Shaping a Minibinder for an IrrE N-terminal-like Domain

The surface we're looking at belongs to an IrrE N-terminal-like domain-containing protein. The binder covered part of a helix and the loops beside it, where acidic side chains mix with nonpolar ones. Every structure and binding effect I'll describe was computed, and none was measured.

Here is the target: MNKSRRKLPDRTLLPSTIKIGVFEYQLQHWDPEEADEKECLGLCDRFNFIIYVRTDLPDSAFAETLEHEINHACWHAAALKSRAAEETVVNRLTPVLIMARRDNREIYSWIDRAIAQKE

And here is the starting binder, 63 residues long: SMSTYDRNVLILAEGRRLARAAKTHDEAVANVKAFLDSQGLDDEDYAFLLAVLQRKINKLFPS

Backbone model:
């Protein structure tokens, strides 16, 4: 689109729900004071199906934090075990996955279209 | 290179440690700012991280 040369769209326009397999998470824009008390940038609450991301993050940090929490939700949706490894895997995998998608736009566009046709 | 998420987590953990180790509000601020200056942050990241750490410092050294 001709806007690709421009600012990132307003994050408040993001959908309020995130579908992860059979689960539906609510995306909550997290009050910075509450996030400070938890000493977190974001949080994935798998029991209530809420993903929190603090509102005072710069855009790229917000995006990386949101992806990080989504990957926690994916970990749980995939029924992966080993809670001891979860944070390490999510932490190390997330930035690589972000770069893979950013750097391989045409491949992922084809993948996305192929998946959408099956639905 | 290190992700922004990882860098923010590590910087905030170290910044909180430096703030807790200080004896006064002014010492905490000086130590945290010196640390942040050393991290090669752009202006936006610096402002975010400093704001978070300043709120922590204010709770550690209320006046």
């Amino acid at each position: 689109m001709n806007k690709s040369r421009r600012k990132l769209p307003d994050r408040t326009l993001l959908p309020s729900t995130i579908k992860i397999g059979v689960f539906e998470y609510q995306l909550q824009h997290w009050d910075p004071e509450e996030a400070d008390e938890k000493e977190c940038l974001g949080l994935c609450d798998r029991f209530n199906f809420i993903i929190y991301v603090r509102t005072d993050l710069p855009d790229s940090a917000f995006a990386e934090t949101l992806e990080h929490e989504i990957n926690h939700a994916c970990w749980h949706a995939a029924a992966l075990k080993s809670r001891a490894a979860e944070e390490t895997v999510v932490n190390r995998l997330t930035p690589v996955l972000i770069m893979a998608r950013r750097d391989n736009r045409e491949i992922y566009s084809w993948i996305d279209r192929a998946i959408a046709q099956k639905e | 290179s290190m992700s922004t998420y990882d860098r923010n987590v590590l910087i905030l953990a170290e910044g909180r440690r430096l703030a807790r180790a200080a004896k006064t509000h002014d010492e905490a601020v000086a130590n945290v700012k010196a640390f942040l200056d050393s991290q090669g942050l752009d202006d936006e990241d610096y402002a975010f991280l400093l704001a978070v750490l300043q709120r922590k410092i204010n709770k550690l050294f209320p006046s």

A script chose the mutations, making each on the running best, which at the outset was the starting binder.

We begin with K59Y, in the binder's third helix, where the lysine formed a salt bridge with the target's E37. With K59Y included, the binder was predicted to underperform the running best. The tyrosine found no lasting contact with the target, and the pose shifted. A neutral ring cannot replace a charge pair, which probably explains the loss, so the lysine stayed.

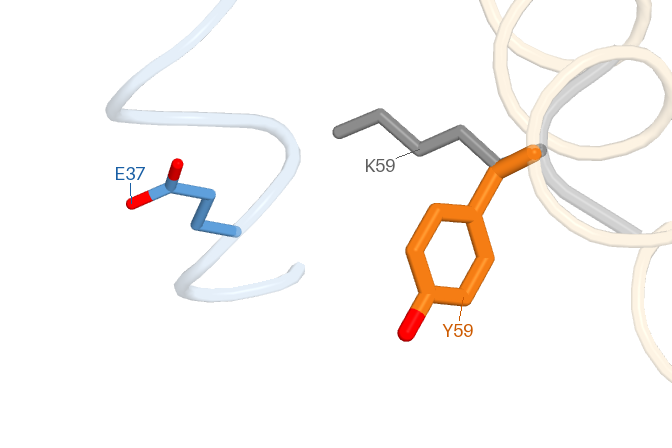
K59Y beside the target's E37, with the old side chain in gray, the new one in orange and target residues in blue. Each close-up shows one of several predicted models, with close polar atoms joined by dashes; the text counts only contacts that most of the models share.

Next came R20H, in the binder's first helix, where the arginine had no consistent contact with the target. The binder with R20H was, by prediction, comparable to the running best. Histidine made no consistent contact either, so this position seemed to lie outside the working interface. The mutation was not kept.

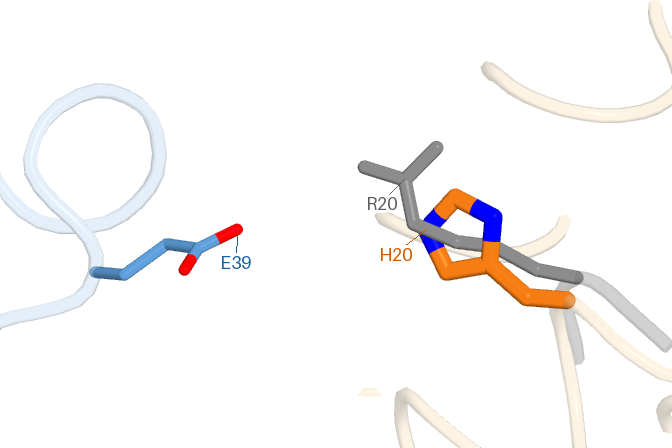
R20H, shown with the target's E39.

Back in the third helix, consider R55W. The arginine formed salt bridges with the target's D36 and D56, while sitting near the like charge of the target's R54. For R55W, the predicted binding verdict was strongly unfavorable. The variant could not be placed reliably on the target, so I can't describe its contacts. Presumably a bulky, uncharged tryptophan was a poor substitute for a positive charge shared between aspartates.

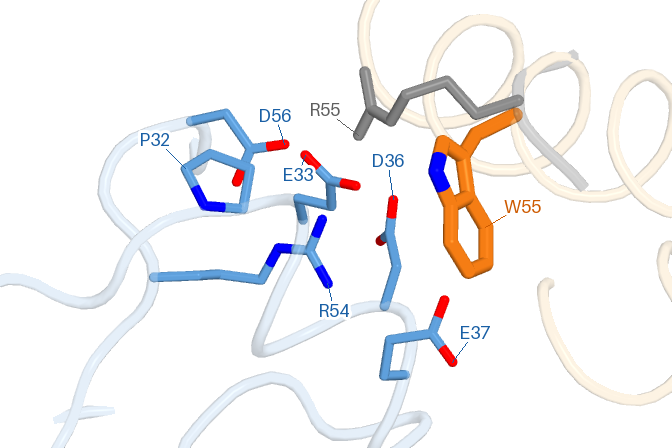
R55W laid onto the earlier design's pose, among the target's P32, D36, E37, R54 and D56.

Now take T4I, near the start of the first helix. The threonine rested against the target's A61 and had a backbone hydrogen bond with its E64. The predicted effect of this change was a tighter hold on the target. Isoleucine kept that bond and lay against the target's S60, A61, E64 and K118. Elsewhere, the binder's D42 and D45 gained salt bridges to K118, while its S3 and V9 lost touch with the target's P95 and L41, respectively. The larger, nonpolar side chain probably filled the site better, and the new charge pairs may have helped. This variant became the running best.

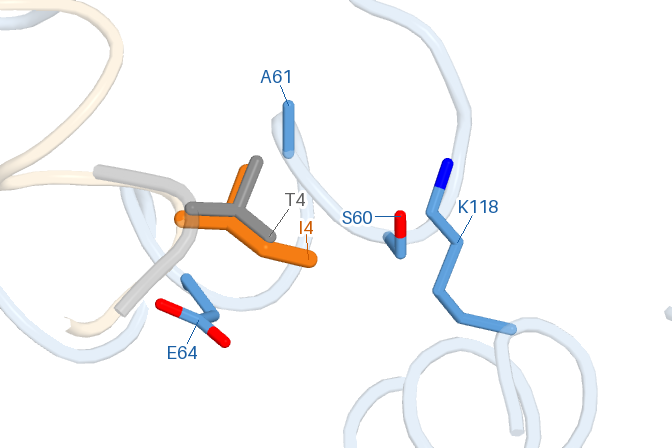
T4I with the target's S60, A61, E64 and K118.

Then came F48H, in the third helix. The phenylalanine nestled among the target's L41, R54, D56, L57 and P58. Should the binder carry F48H, the prediction ran, its affinity would fall sharply. No trustworthy pose emerged. Judging from the earlier structure, a smaller, more polar ring was likely a poor match for the leucines and proline there.

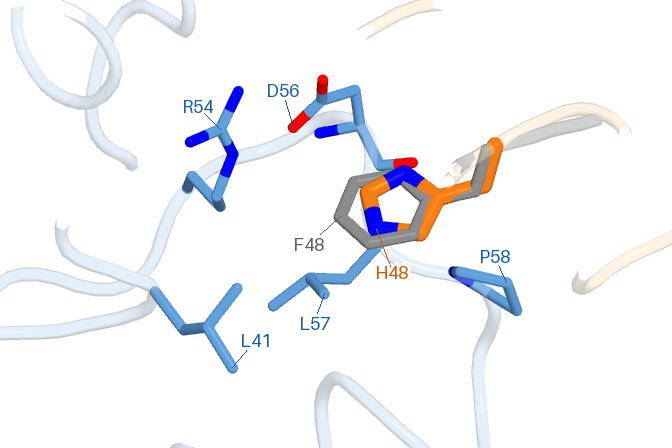
F48H laid onto the earlier design's pose, with the target's L41, R54, D56, L57 and P58.

Y5S took us to the first helix again. The tyrosine lay against the target's L41, T65 and H68, with a hydrogen bond to H68 and a backbone hydrogen bond with E64. What Y5S did, basically, was cut predicted binding by a large margin. The binder's placement was too uncertain to read contacts from. Serine has a hydroxyl too, but it lacks the ring, and presumably could neither cover that surface nor reach as far.

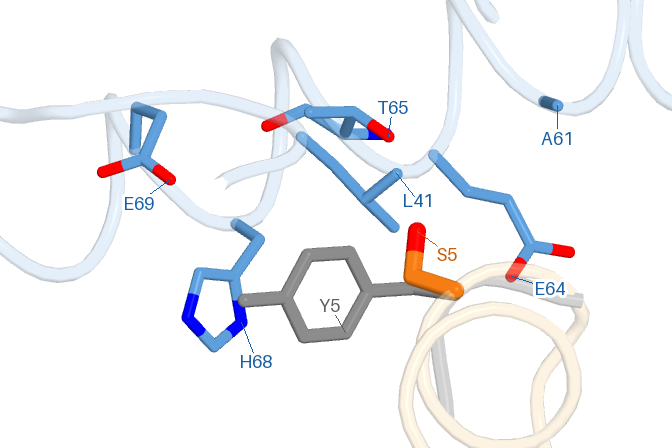
Y5S laid onto the earlier design's pose, near the target's L41, E64, T65 and H68.

F48P put proline in place of the phenylalanine that sat against the target's L41, R54 and D56 through P58. As long as F48P was included, the binder was expected to fall far short of the running best. Of those neighbors, proline touched only P58. It probably left much of the site empty, and since it lacks a backbone amide hydrogen, it may also have disturbed the helix.

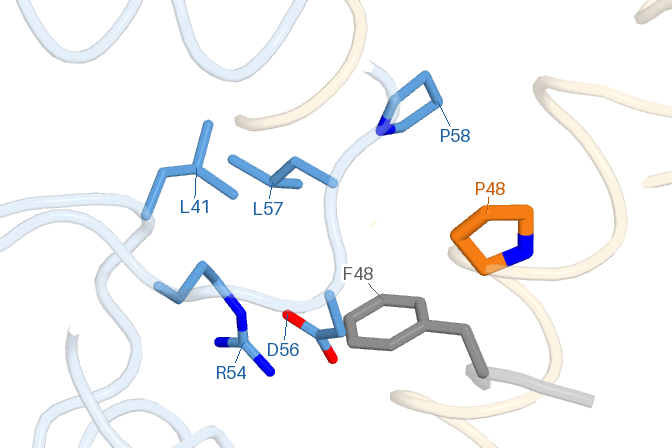
F48P with the target's L41, R54, D56, L57 and P58.

With I4R, arginine replaced the isoleucine that contacted the target's S60, A61, E64 and K118. This binder came out as a weaker predicted hit than the running best. Arginine still touched A61, E64 and K118, and it added a hydrogen bond to S60 and a salt bridge with E64, but it brought its positive charge close to K118. The binder's V9 regained the target's L41, while its Y5 lost the hydrogen bonds with E64 and H68, and its D45 lost the bridge to K118. Repulsion and those lost bonds plausibly outweighed the gains, a reminder to look at the neighbors of any new salt bridge.

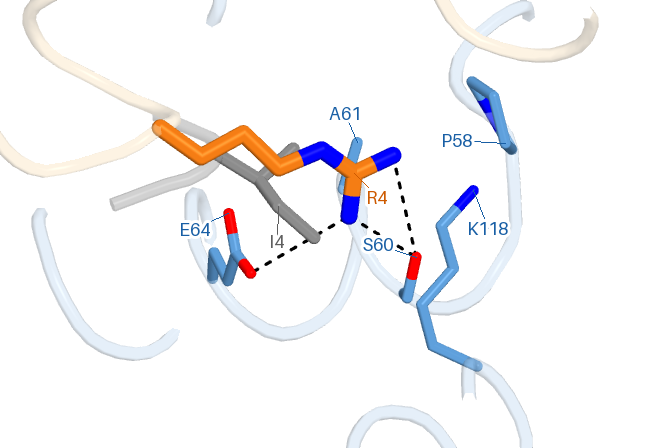
I4R with the target's P58, S60, A61, E64 and K118.

Y5R exchanged the binder's tyrosine, which touched the target's L41, T65 and H68, for arginine. Looking at Y5R, the computed verdict on binding was very unfavorable. Arginine kept the backbone bond with E64, leaned on H68, and hydrogen-bonded to both H68 and the target's N91, but no longer touched L41 or T65. The binder's V9 picked up L41, and its I4 lost the target's S60. Hydrogen bonds from a flexible, charged side chain apparently could not make up for the ring's fit.

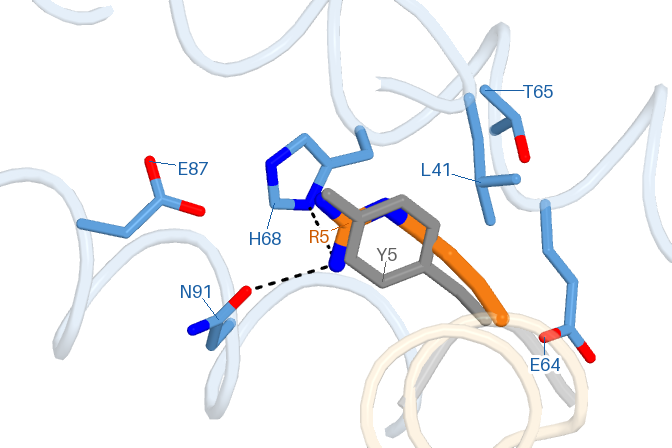
Y5R with the old binder laid onto the new pose, showing the target's L41, E64, T65, H68 and N91.

Along the same helix we come to N8F. The asparagine only grazed the target's L41, L57 and A61. The change to phenylalanine tightened the binder's modelled hold. The new ring settled against the target's L57, P58 and A61, all nonpolar, and likely buried surface that the small polar amide had left poorly covered. This variant, carrying both T4I and N8F, became the running best.

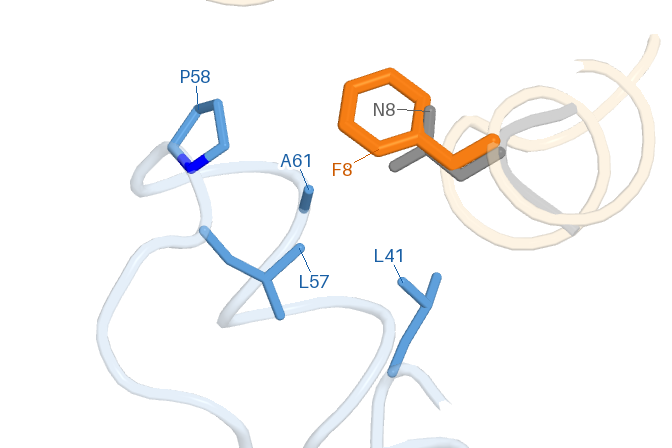
N8F with the target's L41, L57, P58 and A61.

R16K, farther down the first helix, swapped one positive residue for another. The arginine both lay against the target's E39 and formed a salt bridge with it. If the binder carried R16K, its affinity was expected to fall. Lysine preserved the bridge but lost the close packing. Charge alone was apparently not enough here, and arginine's broad, flat tip may have supplied the rest.

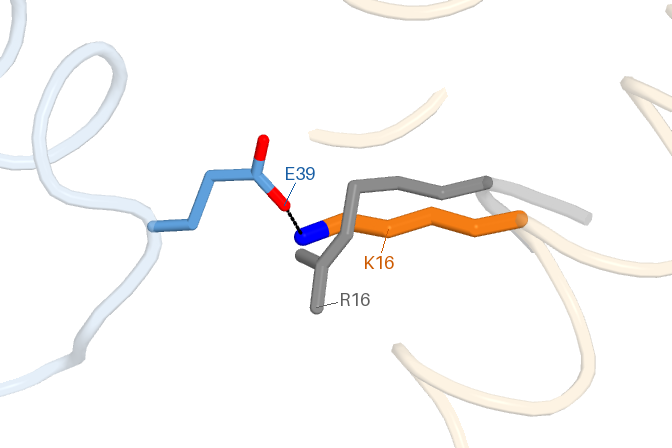
R16K beside the target's E39.

Y5H put a different ring in place of the tyrosine that contacted the target's L41 and T65 and hydrogen-bonded to its H68. What Y5H did, in the prediction, was reduce binding. Histidine touched L41, E64, T65 and H68 and kept the backbone bond with E64, but the hydrogen bond to H68 was gone. Retaining much of the packing may be why it cost less than serine or arginine, though the shorter ring evidently couldn't do everything tyrosine did.

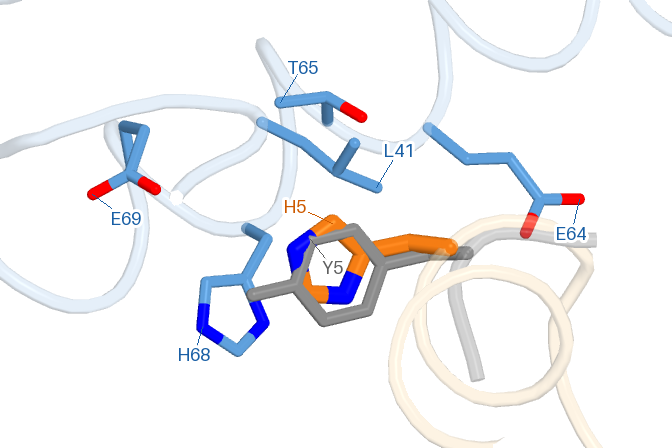
Y5H with the target's L41, E64, T65, H68 and E69.

F48H then came up again, this time on the binder carrying N8F, with the phenylalanine at 48 still seated among the target's L41, R54, D56, L57 and P58. With F48H included, the binder was predicted to trail the running best by a long way. Now there was a pose to inspect, and histidine reached only L57 and P58. The binder's S3 touched the target's P95 and its V52 touched R54, but its D42 and D45 lost their bridges to K118. It seems the ring at position 8 could not compensate for a poorer fit at 48.

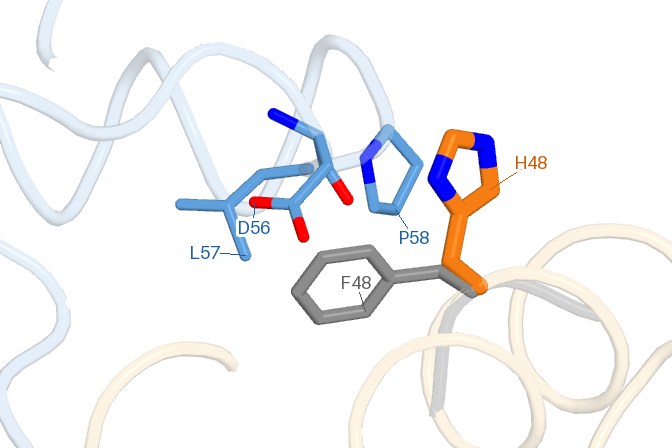
F48H with the old binder laid onto the new pose, beside the target's D56, L57 and P58.

Y5Q offered glutamine in place of the tyrosine spanning the target's L41, T65 and H68. The binder with Y5Q was computed to be a weaker hit than the running best. Glutamine lay along E64, T65 and H68 and retained the backbone bond, but had neither the L41 contact nor the hydrogen bond to H68. The binder's I4 also lost the target's S60. Like histidine, glutamine still covered T65, which may have limited the damage.

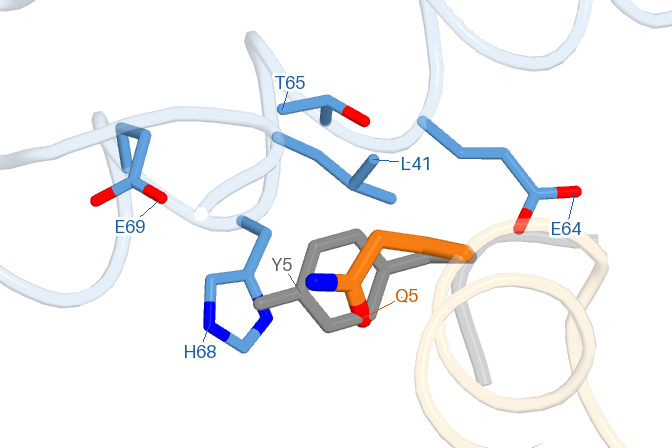
Y5Q with the target's L41, E64, T65, H68 and E69.

Turn now to E44P, early in the third helix, where the glutamate rested against the target's P58. For E44P, the predicted binding verdict was neutral. Proline touched P58 as well, suggesting that this contact did not need a charge. Proline is also generally easier to accommodate in a helix's first turn than in its middle. The running best kept its glutamate.

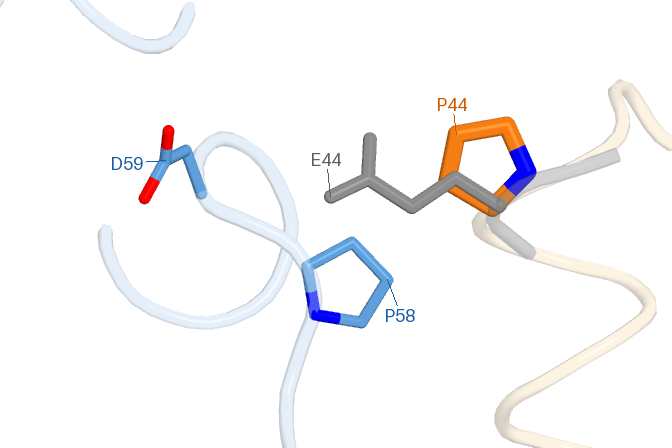
E44P with the target's P58 and D59.

L12F enlarged a leucine in the first helix that only brushed the target's L41. The predicted effect on the binder's hold was to loosen it. The new ring did press against L41, but the binder's F8 lost the target's P58, and the binder's F48 lost L41. The added bulk probably crowded the rings already in place, gaining its contact at their expense.

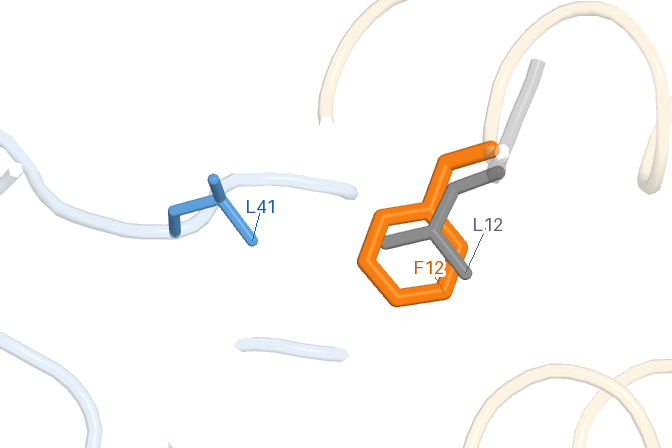
L12F beside the target's L41.

F48Y added a hydroxyl to the binder's ring that lay against the target's L41, R54, D56, L57 and P58. Should the binder carry F48Y, its affinity was predicted to drop steeply. Tyrosine hydrogen-bonded to R54 and still touched D56, L57 and P58, but no longer packed against L41 or R54. The hydroxyl may have nudged the ring out of its seat, although the contacts alone don't explain so large a loss.

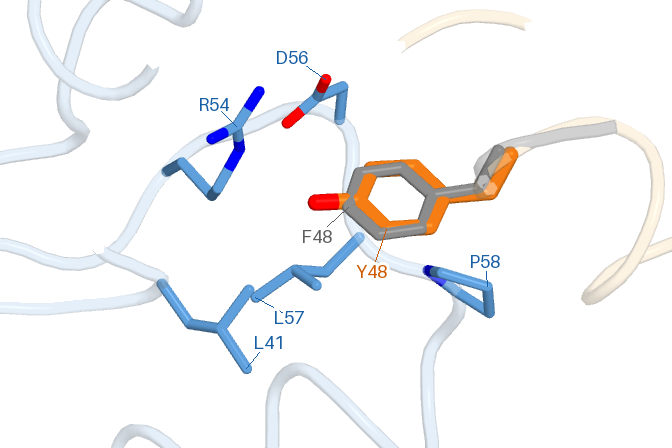
F48Y with the target's L41, R54, D56, L57 and P58.

The best design overall therefore carried T4I and N8F. It was predicted to bind far better than the starting binder, and its modelled interface was a confident one.

Here is its sequence: SMSIYDRFVLILAEGRRLARAAKTHDEAVANVKAFLDSQGLDDEDYAFLLAVLQRKINKLFPS

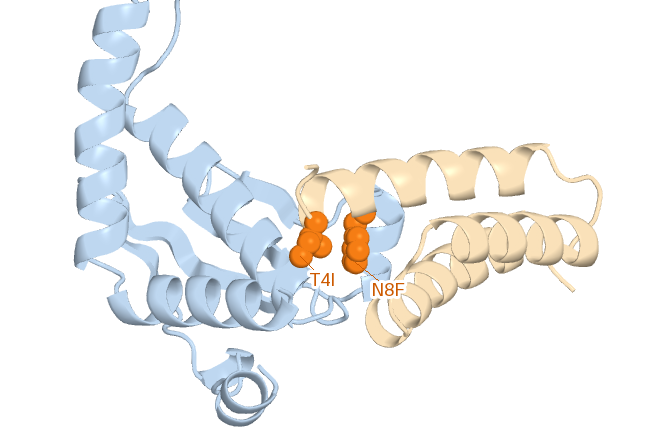
The final complex, with the target in pale blue, the binder in pale orange, and the side chains from T4I and N8F as orange spheres.

So what does this target want? The predictions favored a binder with a well-fitted nonpolar and aromatic center. That meant isoleucine at position 4, against the target's S60, A61, E64 and K118, and tyrosine at 5, covering L41 and T65 while hydrogen-bonding to H68. It also meant phenylalanines at 8 and 48, sharing the target's L57 and P58. Nothing tried at 5 or 48 matched the original residue, and every replacement at 48 was very costly.

Around that center, the predictions favored complementary charges: the binder's R16 with the target's E39, its R55 with D36 and D56, and its K59 with E37. In the final model, the binder's K56 also paired with E39, and its D42 and D45 with K118, though those positions were never mutated. Positions 20 and 44 each tolerated the one substitution tried.

The predictions argued against trading those positive residues for aromatics, swapping arginine for lysine at 16, putting a positive charge at 4 beside the target's K118, or adding bulk at 12. Above all, they favored preserving the fit of the rings at 5 and 48, even when a replacement offered a new hydrogen bond.